Tuning an antibody Fv against small nuclear ribonucleoprotein E

A binder at this site had to cover exposed aromatic and aliphatic side chains while accommodating the acids, amides and arginines among them. Burying the nonpolar groups is generally favorable, whereas burying a polar group without a partner carries a cost. The target was small nuclear ribonucleoprotein E from Eumalacostraca. All structures and outcomes described here were computational predictions, not experimental measurements.

Target sequence: MSYAGKPKVQKVMVQPINLIFRYLQSRARVQVWLYENQNLRIEGHIIGFDEYMNVMLDQAEEVHMKKGTRKTVGRILLKGDNITLIQNSNPEIDVSGGL

Starting Fv: VH: DVQLQESGPSLVKPSQTLSLTCSVTGDSLSMNFVSWIRKFPGNRLEYMGYVNFQGETNYNPSLKSRISITRDTSKNQYYLDLNSVTTEDTATYYCANFLFEYWGQGTLVTVSA VL: DIVLTQSPATLSVTPGNSVSLSCRASQSVSSFLHWYQQKSHESPRLLIKYASESVSGIPSRFSGSGSGTDFTLSINSVETEDFGMYFCQQDRSDLHTFGGGTKLEIK

Here is the predicted structure of the unmutated complex.
């Protein structure tokens, strides 16, 4: 499988599949930005993914950016077409001003 | 719903290549990575390595000169080859997913002249 | 390599009593420490993940604690079906390692 470019809008897809694999290998805690939902991000560590960039996270949290709150959700599957950006992150707790 | 099953010879002669197959069934994203683990007589477990869906591998450095883990996506099968075996490679061999949550039943391989 | 040292090597217990099994890492693994049970003629079975998280289908008498380098698996009121081998495993590094195991046997 190759890093597959999406045939649709590419405004934020800058993460090659190799970077996702490096995050998995390093046990990085990542923050995932969701397509068309600026208020919600998902944090966790990657335990699986596929060539369509569907990503399974474990020890995952919902991060509510405007409220600055977090909700533990455990293991979650994120569909690749809902992901705009995956980045290594620092834990965030009640971030004032909502990011 | 996720199942892994090892298959291959139970007896291999020294200096030959040990070759095993892991057949995977079930519908899980975590099965895109398959790991091999072995258990020696005396209950010591050793991680051997994994392969991902793109064919990229990670090997235990102690085995890196002798090990090859590969896959055939059309058959949903994963292969372990261990070259130049000795009697010290006698073990029960397991395949598992990346997180070791699902394990095959294991296959005992004896290396003996 | 991250070495995991389990103690004791063998633990004899009368059913109904509670026990604790120790796993010590040679360097911090944060919470990336998992516990497995292996009974005779069976494959390993995941009991506890990430040091203390429960696993679906595992009896509540199994619990885990610790972080960093010192970890404990506790079995409250051991049952006859619990006898067998117990392993800790770390995946903080890409070189996954296992402890040497603790054999839980009937006293």
């Amino acid at each position: 499988m190759s890093y597959a470019g999406k045939p649709k809008v590419q405004k934020v897809m800058v993460q090659p599949i190799n970077l996702i694999f490096r995050y998995l290998q390093s046990r990085a805690r990542v923050q995932v930005w969701l397509y068309e939902n600026q208020n919600l991000r998902i944090e966790g560590h990657i335990i699986g993914f596929d060539e369509y960039m569907n990503v399974m996270l474990d020890q995952a949290e919902e991060v509510h950016m405007k409220k600055g709150t977090r909700k533990t959700v455990g293991r979650i599957l994120l569909k690749g077409d809902n992901i705009t950006l995956i980045q290594n992150s620092n834990p965030e707790i009640d971030v004032s001003g909502g990011l | 719903d996720v199942q892994l099953q090892e298959s291959g010879p139970s007896l291999v002669k020294p200096s030959q290549t040990l070759s095993l197959t892991c057949s995977v069934t079930g519908d899980s994203l975590s099965m895109n990575f398959v790991s091999w683990i072995r258990k020696f007589p005396g209950n010591r477990l050793e991680y051997m390595g994994y392969v991902n869906f793109q064919g990229e591998t990670n090997y235990n450095p102690s085995l890196k000169s002798r090990i090859s883990i590969t896959r055939d996506t059309s058959k949903n099968q994963y292969y372990l080859d261990l070259n130049s075996v000795t009697t010290e490679d006698t073990a029960t061999y397991y395949c598992a997913n990346f997180l070791f949550e699902y394990w095959g039943q294991g296959t005992l391989v004896t290396v003996s002249a | 390599d991250i070495v995991l040292t389990q103690s004791p090597a063998t633990l004899s217990v009368t059913p109904g009593n509670s026990v604790s099994l120790s796993c010590r890492a040679s360097q911090s693994v944060s919470s990336f420490l998992h516990w497995y049970q292996q009974k005779s003629h069976e494959s390993p079975r995941l009991l506890i993940k990430y040091a203390s998280e429960s696993v679906s289908g595992i009896p509540s008498r199994f619990s885990g604690s610790g972080s960093g380098t010192d970890f404990t698996l506790s079995i409250n009121s051991v049952e006859t079906e619990d006898f067998g081998m117990y392993f800790c495993q770390q995946d903080r590094s890409d070189l996954h390692t296992f402890g040497g195991g603790t054999k839980l046997e009937i006293k």

Binder residues are marked HC for heavy chain or LC for light chain and are numbered sequentially along each chain. Unmarked residues belong to the target. Each variant was built on the best design so far, called the template, and compared with it.

The first variant, HC E101Y in CDR-H3, was far less likely to bind, by the model. The glutamate had formed a salt bridge with R75, although it also lay near the like charge of D58. With tyrosine, no reliable pose emerged. The salt bridge was probably worth more than the repulsion cost, though the ring's bulk may also have interfered.

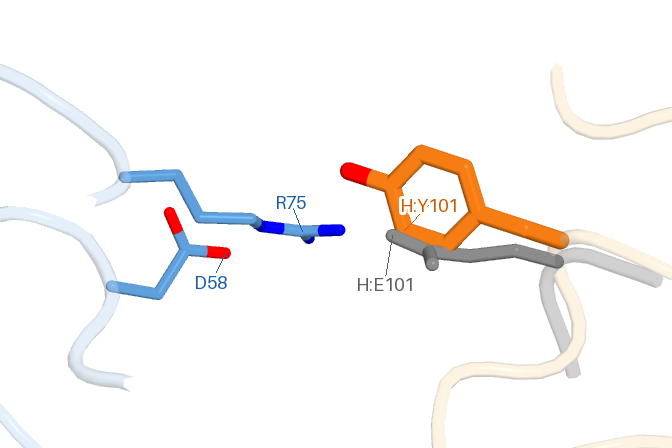
HC E101Y on the template's pose beside D58 and R75, with the old side chain gray, the new one orange and target residues blue. The close-ups each come from a single predicted structure, whose polar contacts are dashed; some don't hold up in repeat predictions, and the text doesn't count them.

With HC N52M in CDR-H2, computed binding went up. Asparagine had only grazed F21, whereas methionine packed against both F21 on the helix and F49 on a strand. A flexible, nonpolar side chain apparently suited these two rings better than a short amide. This variant became the template.

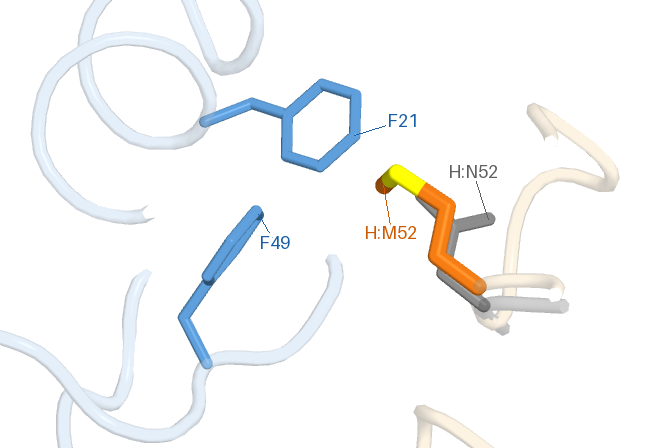
HC N52M with target residues F21 and F49.

HC L29A/E56D with LC K49Y was far inferior by the score. In CDR-H1, HC L29 had lain across a broad strand surface including F49, N54, M56 and L77. HC E56 in CDR-H2 had packed on F21, and the framework residue LC K49 had sat near the like charge of R75. The variant had no dependable pose. Trimming the leucine plausibly removed important packing, but the three effects could not be separated.

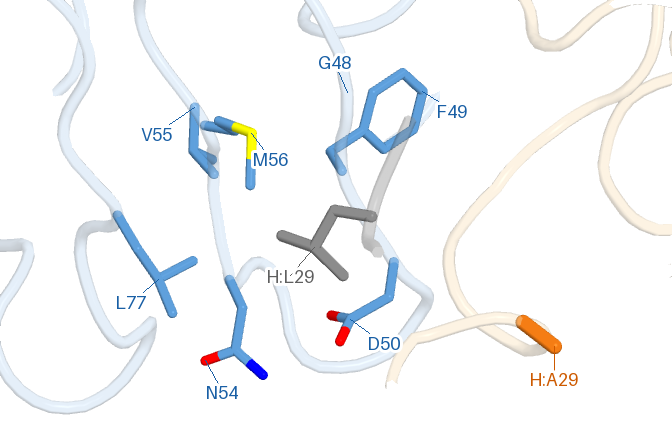
HC L29A on the template's pose, near G48, F49, D50, N54, V55, M56 and L77.

HC F98W with LC Y50F/D91V was predicted to bind more weakly. In CDR-H3, tryptophan kept the contact with L24 but exchanged R27 for Q25. In CDR-L2, LC Y50 had packed on H45, D58 and Q59 and hydrogen-bonded to D58, whereas phenylalanine, lacking the hydroxyl, lay against R27. In CDR-L3, the backbone hydrogen bond from LC position 91 to R27 disappeared. LC E53 gained a salt bridge with R27, but HC M52 left F49.

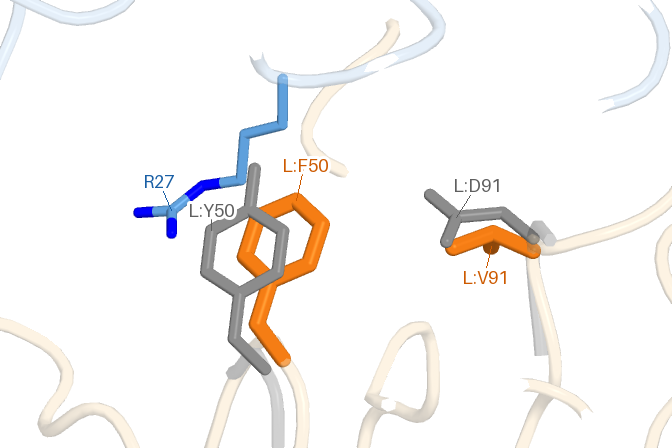
LC Y50F/D91V near R27, with the old binder laid onto the new pose.

Computed binding went down with HC L29V/Q54E/F98L. Valine held none of the strand contacts of HC L29, glutamate lost the faint touch of HC Q54 (CDR-H2) on I17, and HC L98 reached L24 but not R27. The pose shifted, breaking the hydrogen bond from HC N32 to the F49 backbone and pulling HC F33 off F21 and L24. Shorter side chains may have left the heavy chain poorly seated.

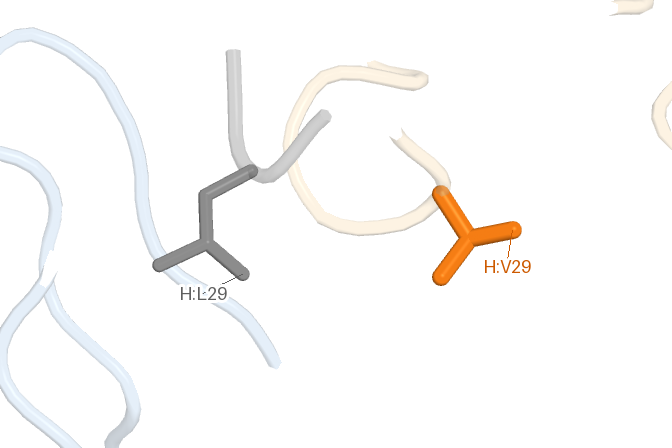
HC L29V, with the old binder laid onto the new pose and no target residue close enough to draw.

The model rated HC F33M/Q54Y/F98D much less likely to bind and could not place it with confidence. HC F33 in CDR-H1 had packed among F21, L24 and F49, HC F98 had covered L24 and R27, and HC Q54 had merely brushed I17. Removing two rings while putting a charge near L24 probably disrupted the nonpolar center of the interface.

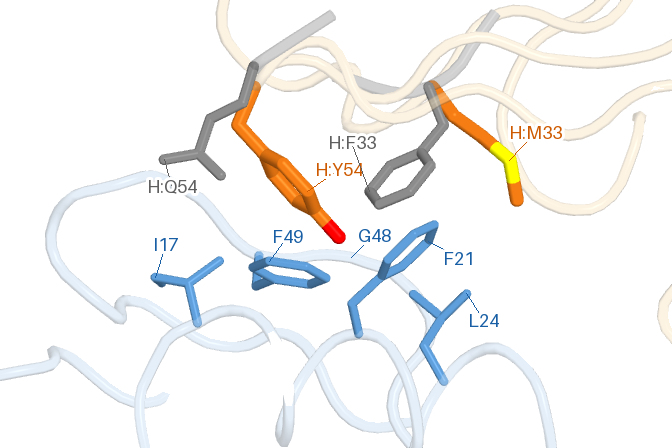
HC Q54Y/F33M on the template's pose, near I17, F21, L24, G48 and F49.

LC Y50N/D91Q/H96Q was predicted to bind far more weakly. LC N50 lay on R27, away from the tyrosine's partners H45, D58 and Q59. In CDR-L3, LC Q91 still hydrogen-bonded to R27, while LC Q96 lost the histidine's marginal contact with it. The Fv moved, bringing CDR-H3 onto F21 and Q25 and separating HC M52 from F49.

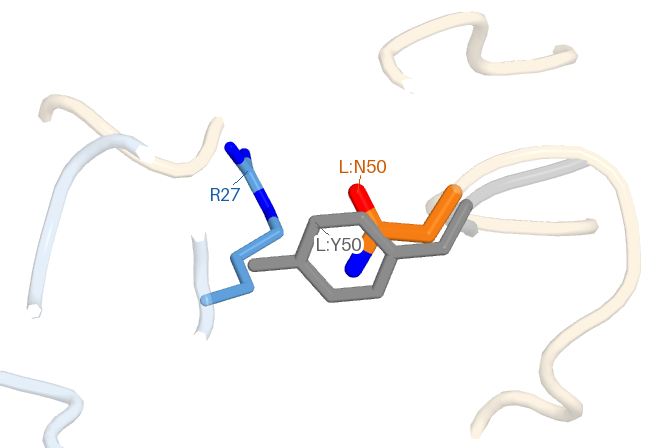
LC Y50N near R27, with the old binder laid onto the new pose.

On its own, LC Y50V sent computed binding sharply down. Valine also ended up against R27, and the pose shifted at the expense of HC M52 on F49, HC L99 on I47 and the HC E101 salt bridge with R75. One light-chain change had thus disturbed distant heavy-chain contacts, suggesting that the tyrosine helped orient the whole Fv.

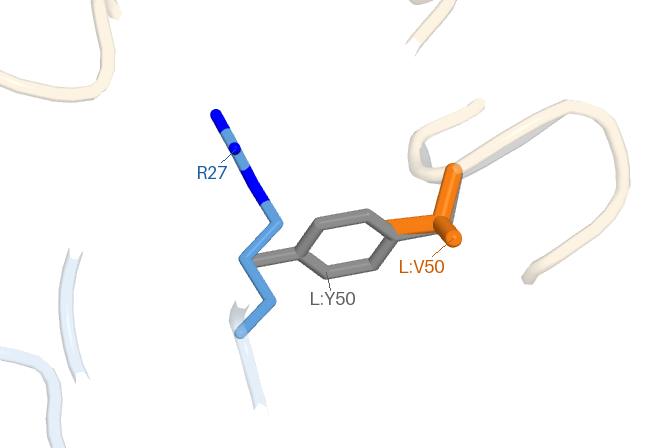
LC Y50V near R27, with the old binder laid onto the new pose.

HC S30F/L99I with LC S31R was superior by the score. In CDR-H1, serine had scarcely reached I47, whereas phenylalanine packed on M56 and R75. A ring can lie against both methionine and the long side chain of arginine, making this the likeliest source of the gain, though it was not tested alone. HC I99 in CDR-H3 kept the I47 contact, LC R31 in CDR-L1 found no steady partner where serine had grazed Q59, and HC L29 gave up V55. All three changes entered the template.

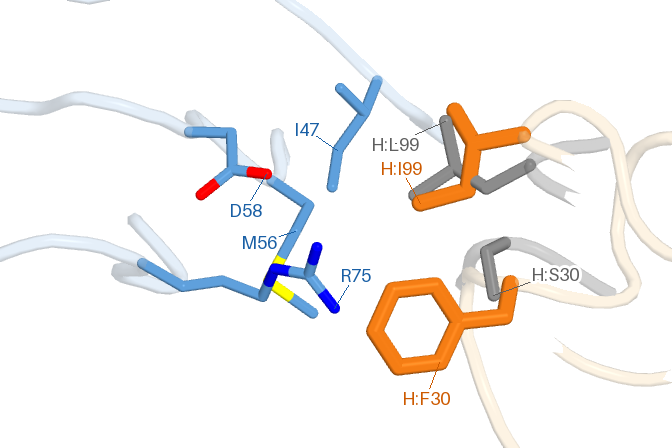
HC L99I/S30F with I47, M56, D58 and R75.

LC Y50M was much less likely to bind, by the model. In this template, the tyrosine had hydrogen-bonded to both H45 and D58. Methionine packed on R27 instead, and in the shifted pose HC Y50, M52 and E56 lost contacts with Q25, F49 and F21, respectively. Every replacement of LC Y50 had ended up at R27, which suggested that the position needed the ring and hydroxyl together.

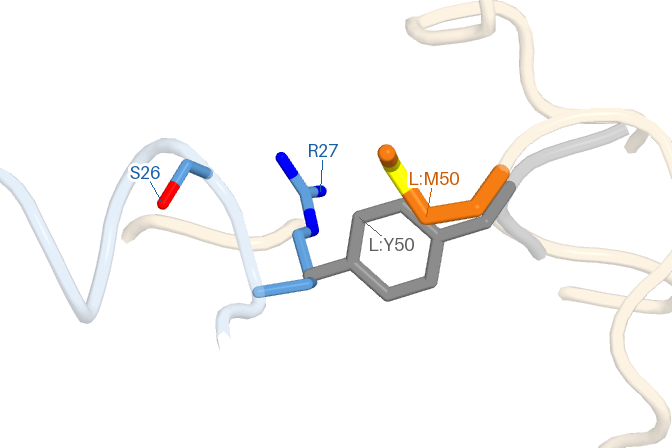
LC Y50M near S26 and R27, with the old binder laid onto the new pose.

HC Q54M/F98Y with LC R31N was predicted to bind more tightly. Methionine turned a glancing contact with I17 into nonpolar packing. HC Y98 kept a ring on L24 while packing against and hydrogen-bonding to R27, although LC H96 lost its own bond to that arginine. LC N31 hydrogen-bonded to Q59, where arginine had made no lasting contact. Each new side chain matched its neighbor's chemistry, so none could be given sole credit. The three were carried forward.

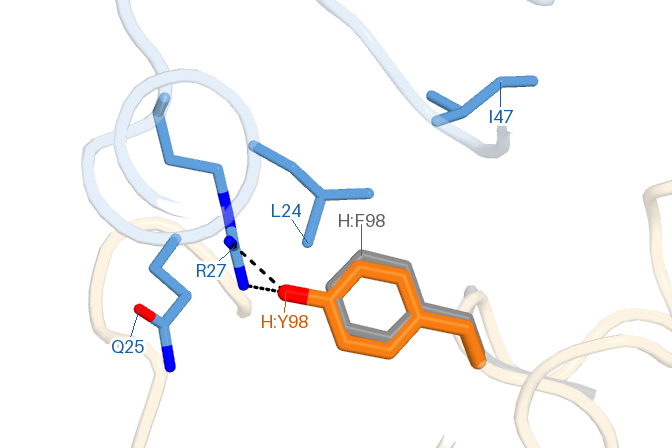
HC F98Y with L24, Q25, R27 and I47.

Computed binding fell with HC F53Y in CDR-H2. Phenylalanine had packed on F49, D50 and E51, but tyrosine kept only E51 and gained no hydrogen bond. The adjacent HC M54 also left I17, while LC R92 picked up packing on R27. The hydroxyl may have displaced the ring from a close fit.

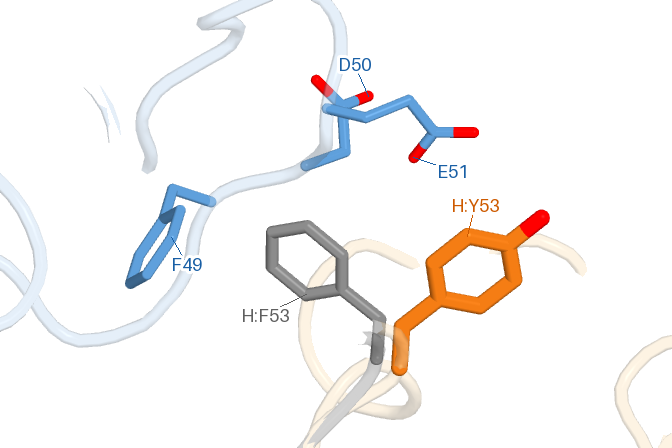
HC F53Y with F49, D50 and E51.

HC Y98F with LC D91G/R92W scored as greatly inferior. HC Y98 and the backbone of LC D91 had both hydrogen-bonded to R27, and LC R92 in CDR-L3 had bonded to the S26 backbone. No credible pose remained. Earlier templates had tolerated HC F98, so the missing hydroxyl alone seemed an unlikely explanation, and the CDR-L3 changes probably contributed.

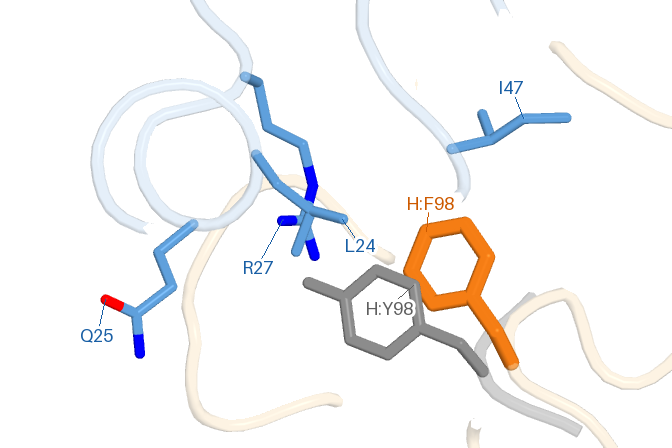
HC Y98F on the template's pose, near L24, Q25, R27 and I47.

For HC Y50N/E56H with LC D91G, the model predicted much weaker binding. In CDR-H2, HC Y50 had packed on F21 and hydrogen-bonded to Q25, and asparagine did neither. HC H56 still touched F21, and LC G91 kept the backbone bond to R27, leaving the lost tyrosine as the main suspect. As the pose moved, HC L29 lost N54 and L77, and HC F30 lost R75.

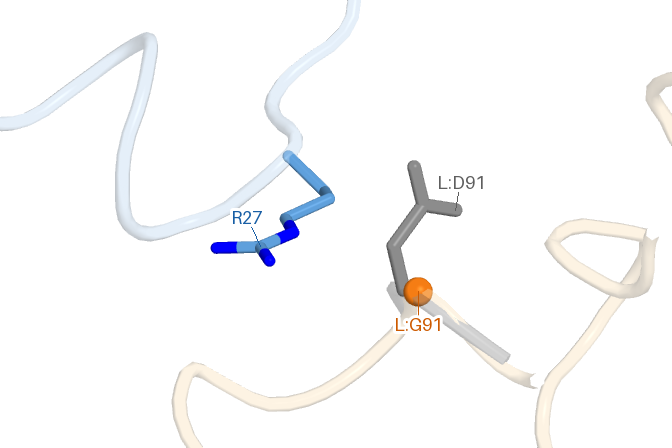
LC D91G with target residue R27.

HC F33Y was less likely to bind, by the model. Tyrosine retained L24 and F49, added G48 and hydrogen-bonded to the F49 backbone, but it lost F21. Meanwhile, HC N32 gave up its bond to that same backbone, and HC F30 left R75. The hydroxyl apparently just replaced an existing hydrogen bond, at a cost in packing.

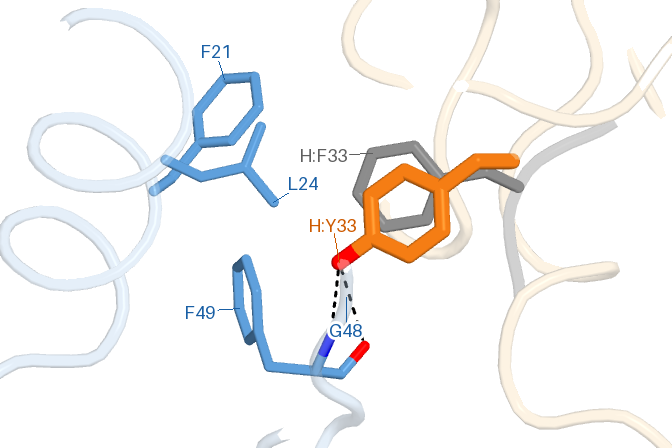
HC F33Y with F21, L24, G48 and F49.

The best design overall carried HC S30F/N52M/Q54M/F98Y/L99I and LC S31N. It had a confidently modelled interface and was predicted to bind far more tightly than the starting Fv.

Final Fv: VH: DVQLQESGPSLVKPSQTLSLTCSVTGDSLFMNFVSWIRKFPGNRLEYMGYVMFMGETNYNPSLKSRISITRDTSKNQYYLDLNSVTTEDTATYYCANYIFEYWGQGTLVTVSA VL: DIVLTQSPATLSVTPGNSVSLSCRASQSVSNFLHWYQQKSHESPRLLIKYASESVSGIPSRFSGSGSGTDFTLSINSVETEDFGMYFCQQDRSDLHTFGGGTKLEIK

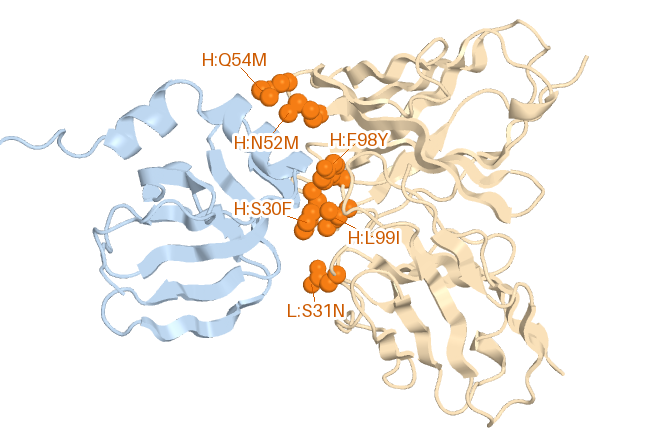
The final complex, with the target pale blue, the binder pale orange and side chains that differ from the start as orange spheres.

The predictions favored broad nonpolar coverage by the heavy chain. That meant phenylalanine at HC 33 and methionine at HC 52 against F21 and F49, with phenylalanine at HC 53 beside F49. With less certainty, since they were changed only in groups, they also favored leucine at HC 29 and phenylalanine at HC 30 over M56, methionine at HC 54 on I17, and an aliphatic residue at HC 99 on I47.

Polar groups were favored where they had partners: tyrosine at LC 50 for H45 and D58, glutamate at HC 101 for R75 and, again from grouped changes, tyrosines at HC 50 and HC 98 for Q25 and R27 and asparagine at LC 31 for Q59. The predictions argued against replacing LC Y50, removing the HC E101 charge, shortening HC L29, adding hydroxyls to HC F33 or F53, and reworking the CDR-L3 residues that met S26 and R27.